How does a binder hold a mostly helical surface where oily side chains lie among polar and charged ones? Covering the oily groups releases water, but any polar group buried along with them needs a new partner. That is the task facing a nanobody on this target, a CheY-like receiver protein from Phenylobacterium.

Target: MAAAARRVDPVRRILVVDDDEQLCELVTDILEDAGYEAHCIHNDRGAFSALSGVMAYAALVVDVNLGPGVTGFDVARFARQMRPTLPVLYVSGDSSEASFRAFGVPGSAFVEKPFPADELVRRLRLITGDNEA

Starting nanobody: EVQLVESGGGLVQPGGSLRLSCAASGSIFGIDFMAWYRQAPGKGRELVAGIARAGATLYADSVKGRFTISRDNAKNTLYLQMNSLRPEDTAVYYCAFFIFNPVTGKGYDYWGQGTLVTVSS

A model of the two together, with the target as the first chain:
Amino acid sequence: MAAAARRVDPVRRILVVDDDEQLCELVTDILEDAGYEAHCIHNDRGAFSALSGVMAYAALVVDVNLGPGVTGFDVARFARQMRPTLPVLYVSGDSSEASFRAFGVPGSAFVEKPFPADELVRRLRLITGDNEA
Amino acid sequence: EVQLVESGGGLVQPGGSLRLSCAASGSIFGIDFMAWYRQAPGKGRELVAGIARAGATLYADSVKGRFTISRDNAKNTLYLQMNSLRPEDTAVYYCAFFIFNPVTGKGYDYWGQGTLVTVSS
């Protein structure tokens, strides 16, 4: 997959959704250092709009807490209606393991804040089936 | 010049129904996501329901099973069927259309003026 030839499938483009702009940029930097392309979205409506568009994402990395009203679980369920197997990685600073077990989409993963950069990337690679060269 | 115009609001008794509509007064191309938001007195604006061009939907927990969103892509028209209305559904309902530019990673949004829904005995 990481062959020298140009990719014609979705670039390893990750949609990152977190209302904390500094953390969103940090996650973007971590993913780009790991060879992914990342788009950083800071609110629910931006996420819904991006997911509704023509751009294909290889995975969704979404903060569970997106402020009042809508959660990362809602974003992921919406995404899975359009892409039923879209890999999803939830991120949360709360003790959210019970919420993840209750509301996480099938086959998704979860990391708690604060997290090491390599743990984020490792979890993402597992759910996407991405093989390192 | 593009304006979104909502219609169908009004006063209704608890348990009643209303159908909201929203149409654009000009040409809009490439609308990815259409949504209804509402704002009750003294509250922030909250998402009620949304629908993608391809038909994927989402609903706030408070309206699931009672409200149905739909869109007509050829006419760029958005609908909300509201059944089993409750006093807590009282709000100004806003229509919004969103376009996402995947090259820039930025979105554009259009909003209506709002239509009042009052649910009261």

All structures and outcomes here are computed predictions, with no measurement behind them. Numbering runs sequentially along each chain, not by an antibody scheme. Every replacement is in the nanobody, and each candidate is compared with the parent, the best design so far.

Problem: What do D32L in CDR1 and L58W in CDR2 do together?

Solution: Predicted binding is much weaker. In the parent, Asp32 lies against target Ser52 and Gly53, and Leu58 against target Phe48 and Phe78. The candidate has no reliable pose. Tryptophan may crowd those rings, but either replacement could be responsible.

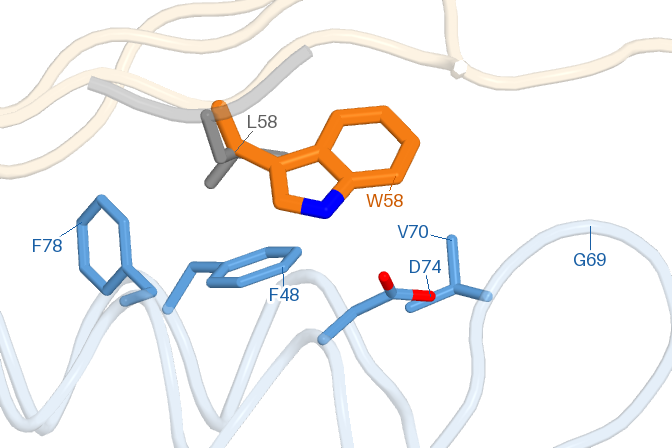
L58W near target Phe48, Val70 and Phe78, with the old side chain gray, the new one orange and target residues blue. Dashes in these pictures mark polar contacts in a single prediction; the description keeps to bonds found in a majority of the models.

Problem: How does F33L in CDR1 fare?

Solution: The candidate is expected to be a far weaker binder. Phe33 nestles against target Phe48, Ser49 and Phe78, and with leucine the model cannot place the nanobody confidently. Greasiness alone seems insufficient, and the flat ring's shape probably matters.

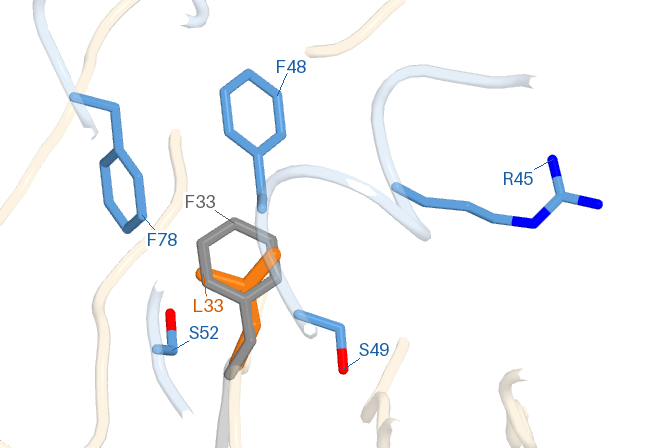
F33L beside target Phe48, Ser49 and Phe78.

Problem: What follows from A56V in CDR2?

Solution: Predicted binding is essentially unchanged, so the parent stays. Valine touches target Phe78, Gln81 and Met82, as alanine does, and nanobody Ala52 now meets Met82. The extra methyl groups apparently fit without adding much.

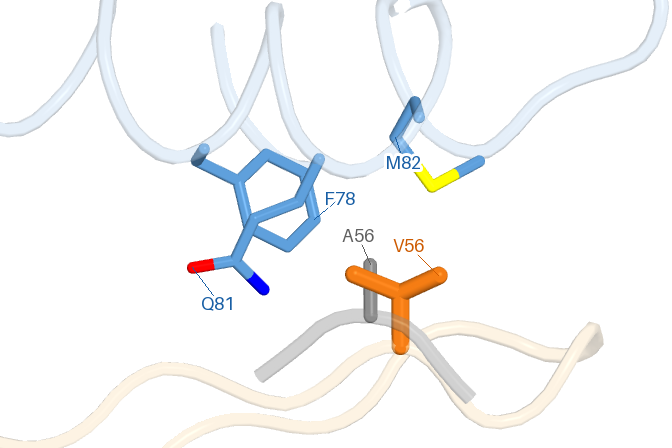
A56V beside target Phe78, Gln81 and Met82.

Problem: And A56M, at the same position?

Solution: By the model, this candidate is much less likely to bind. No dependable pose emerges. The space beside target Phe78, Gln81 and Met82 accepts valine but may be too shallow for methionine.

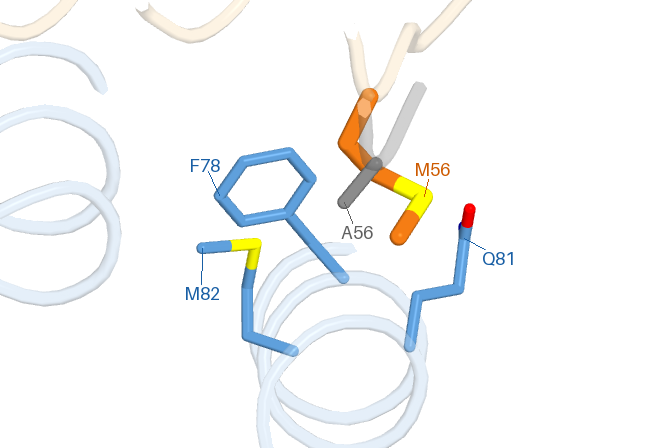
A56M beside target Phe78, Gln81 and Met82.

Problem: What is the effect of F98L with D109N, both in CDR3?

Solution: The pair is predicted to destabilize the complex severely, leaving its arrangement uncertain. In the parent, Phe98 rests on target Arg45 and Asp109 grazes it. Removing both a ring and a negative charge could leave that arginine poorly partnered.

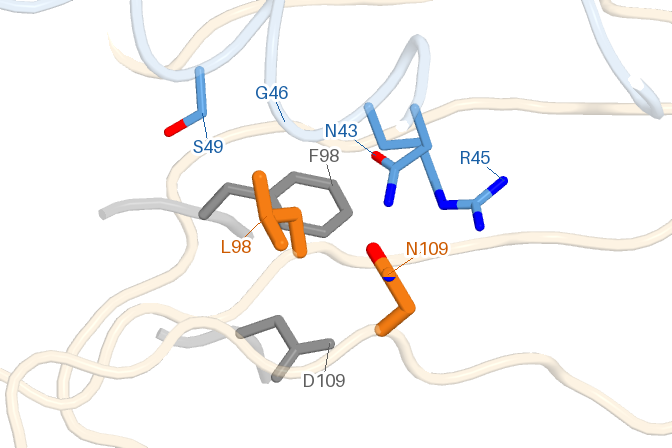
F98L and D109N near target Arg45 and Ser49.

Problem: How do A56V, F98L and F100Y work in combination?

Solution: They are expected to reduce affinity. Val56 and Leu98 keep their predecessors' partners. Tyr100 in CDR3 retains target Ser49 and Ala50, reaches Ile41 and adds a backbone hydrogen bond with Ser49. These contacts do not explain the decline. Since A56V alone is neutral, suspicion falls on the other two.

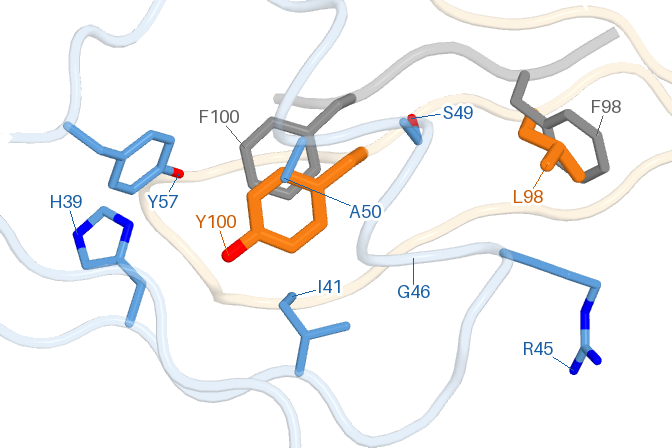
F100Y and F98L near target Ile41, Arg45, Ser49 and Ala50.

Problem: What comes of D32E, I99S and F100I?

Solution: Predicted binding is weaker. Glu32 gains a hydrogen bond to target Ser49, which position 99 only brushes before and after. Ile100 adds target Ile41, Gly46 and a backbone bond with Ser49, while nanobody Asp109 forms a salt bridge with target Arg45. Again, added contacts fail to account for the result.

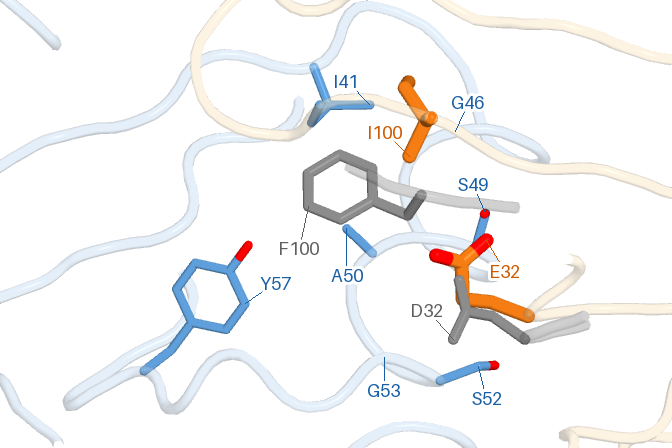
F100I and D32E near target Ile41, Ser49, Ala50 and Ser52.

Problem: What does D109E change?

Solution: It is expected to enhance affinity, and the candidate becomes the parent. Where aspartate scarcely reaches target Arg45, glutamate lies against it and forms a salt bridge. One more methylene probably brings the same negative charge within comfortable range.

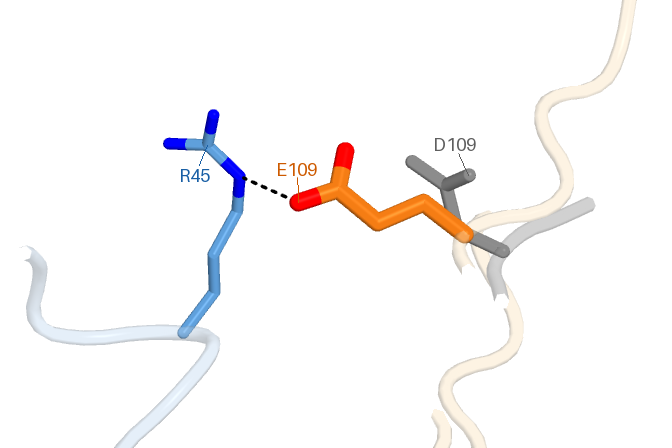
D109E beside target Arg45.

Problem: Where do D32N, F98P and G107L lead?

Solution: This candidate is expected to be a stronger binder, and all three replacements carry forward. Asn32 keeps target Ser52 and Gly53. Pro98 holds target Arg45 and adds Ser49, including a backbone hydrogen bond. Leu107 in CDR3 covers target Gly46, where glycine made no lasting contact.

Elsewhere, nanobody Tyr37 hydrogen-bonds to target Asp44 and leans on Arg45, and nanobody Pro102 gains a backbone bond with target His39, though nanobody Ala52 eases off target Ser52. Proline may brace CDR3 in a useful shape, but the credit cannot be divided.

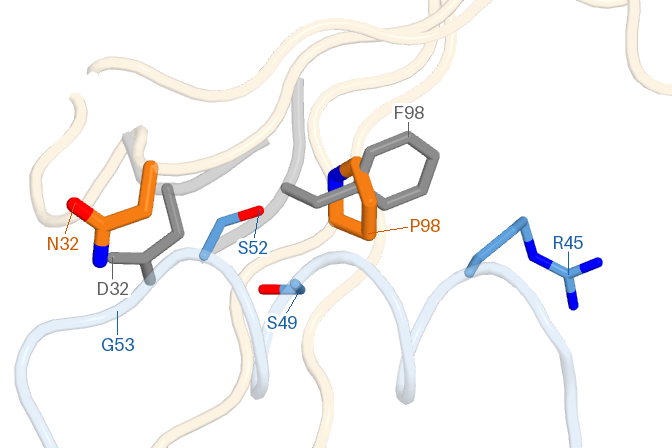
D32N and F98P near target Arg45, Ser49, Ser52 and Gly53.

Problem: Does I28T in CDR1 matter?

Solution: The candidate is about as likely to bind as the parent, by the model, and is not kept. Neither side chain touches the target consistently, which probably explains the indifference.

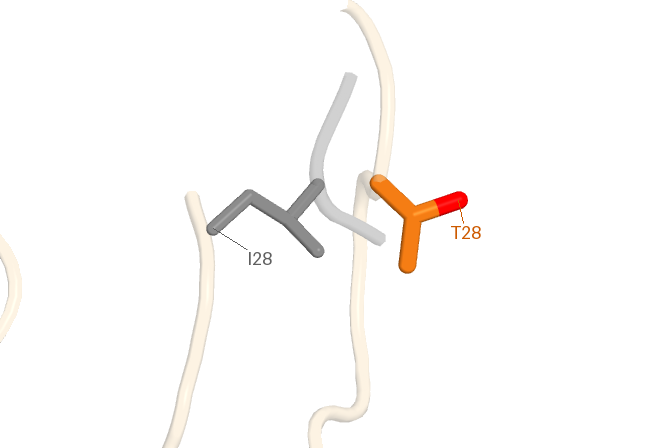
I28T, with no target residue close enough to draw.

Problem: What happens with F33S, A56D and I99A?

Solution: Predicted binding is far weaker, and no convincing pose remains. Serine removes the ring from target Phe48 and Phe78, aspartate brings charge toward target Met82, and position 99 had little contact to lose. Given F33L, the missing ring is a plausible cause, though not an isolated one.

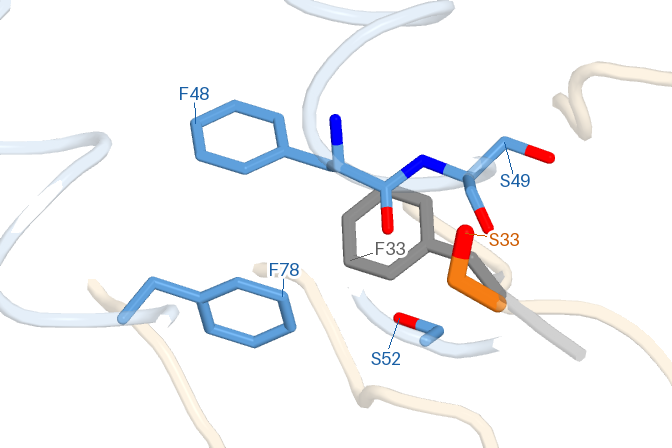
F33S laid onto the parent's pose, near target Phe48, Ser49 and Phe78.

Problem: How does the complex respond to A52G, L58V and P98A?

Solution: The set is predicted to destabilize it. Position 52 in CDR2 remains marginal, and Val58 still meets target Phe48 and Phe78. Ala98 keeps the backbone bond with target Ser49 but no longer presses against it or Arg45. Despite new contacts from nanobody Asn32 and Phe33, Asn32 loses target Gly53 and nanobody Pro102 loses its bond with target His39. Smaller side chains may loosen the fit.

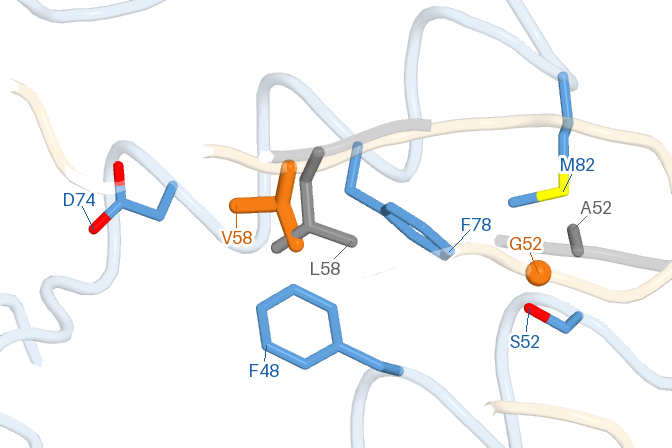
L58V and A52G near target Phe48, Ser52, Phe78 and Met82.

Problem: What about F33Y, L58R and P98A?

Solution: A much weaker binder is expected, with no trustworthy pose. A hydroxyl at 33 and a charge at 58 would both intrude on target Phe48 and Phe78, perhaps without polar partners. P98A also removes the proline beside target Arg45, so tyrosine cannot be judged alone.

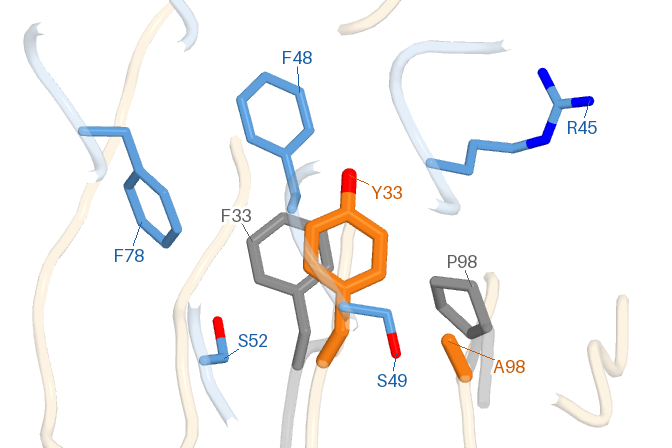
F33Y and P98A laid onto the parent's pose, near target Arg45, Phe48 and Phe78.

Problem: What results from F33R with A56S?

Solution: They are expected to reduce affinity sharply, and the model settles on no pose. Arginine would put positive charge against the oily target Phe48 and Phe78, near target Arg45. That seems likelier to hurt than a small serine beside target Met82, although neither is tested separately.

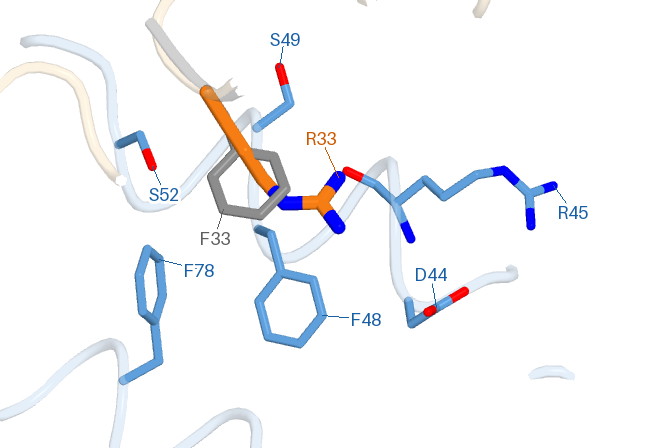
F33R laid onto the parent's pose, near target Arg45, Phe48 and Phe78.

Problem: How do F33V and P98D perform?

Solution: The model finds this candidate far less likely to bind and cannot position it reliably. Valine probably leaves a gap beside target Phe48 and Phe78. Aspartate might attract target Arg45, but it gives up proline's packing and rigidity.

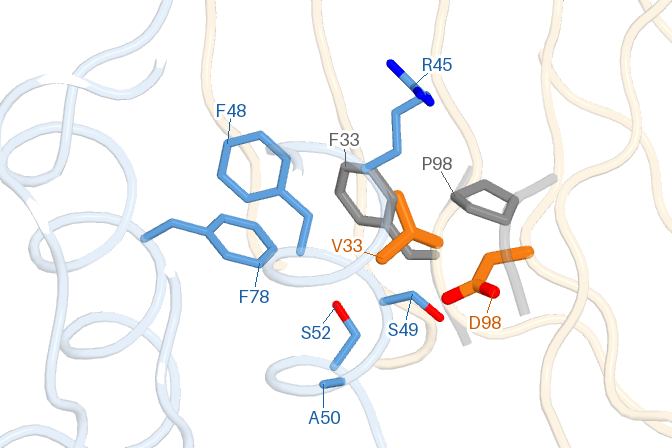
F33V and P98D laid onto the parent's pose, near target Arg45, Phe48, Ser49 and Phe78.

Problem: What do I31V in CDR1 and A56N bring?

Solution: Predicted binding is stronger, making this the new parent. Position 31 has no persistent target contact either way. Asn56 keeps target Met82 but lets go of Phe78 and Gln81, while nanobody Ala52 settles against Met82. The contacts offer no clear explanation, and either replacement could contribute.

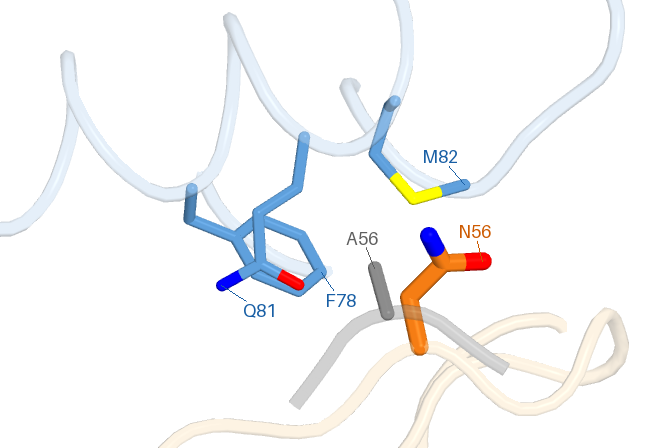
A56N beside target Phe78, Gln81 and Met82.

Problem: What does P98G do?

Solution: It is predicted to destabilize the complex greatly, so proline stays. Glycine loses target Arg45 and the backbone bond with Ser49, which it now only skims. Having no side chain and a very flexible backbone, it probably neither fills this spot nor steadies the loop.

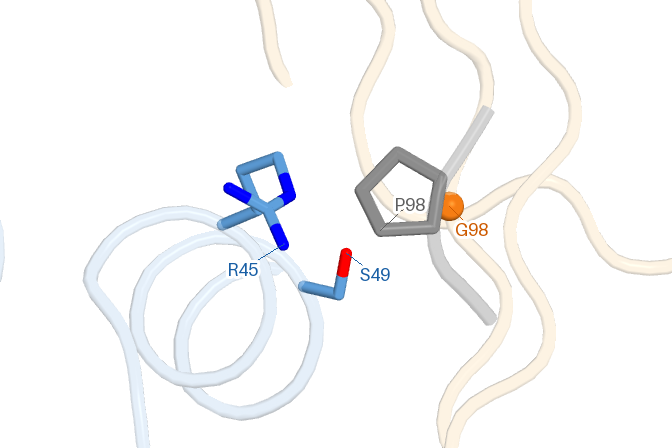
P98G beside target Arg45 and Ser49.

The best design overall carries I31V, D32N, A56N, F98P, G107L and D109E. It has a confidently modelled interface and is expected to be a much stronger binder than the starting nanobody.

Final nanobody: EVQLVESGGGLVQPGGSLRLSCAASGSIFGVNFMAWYRQAPGKGRELVAGIARAGNTLYADSVKGRFTISRDNAKNTLYLQMNSLRPEDTAVYYCAFPIFNPVTGKLYEYWGQGTLVTVSS

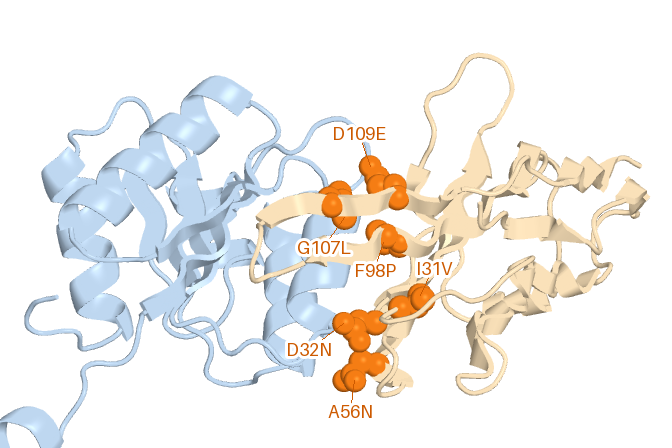
The final complex, with the target pale blue, the nanobody pale orange and side chains that differ from the start as orange spheres.

The predictions favor hydrophobic cover for target Phe48 and Phe78, supplied by nanobody Phe33 and Leu58 with help from framework Leu47. Around target Arg45, they favor glutamate at 109 for a salt bridge and proline at 98, flanked by framework Tyr37 and Trp111. Nanobody Phe100 covers target Ile41, Ser49 and Ala50, and Leu107 covers Gly46. Backbone hydrogen bonds link nanobody Thr57 to target Gln81, Pro98 and Phe100 to Ser49, and Pro102 to His39. Beside target Met82, position 56 suits a modest side chain such as alanine, valine or asparagine.

The predictions argue against replacing Phe33, placing methionine at 56 or placing glycine at 98. Changes at 58 and 100 also fare poorly, though only in combinations. Extra contacts alone are no assurance of stronger predicted binding.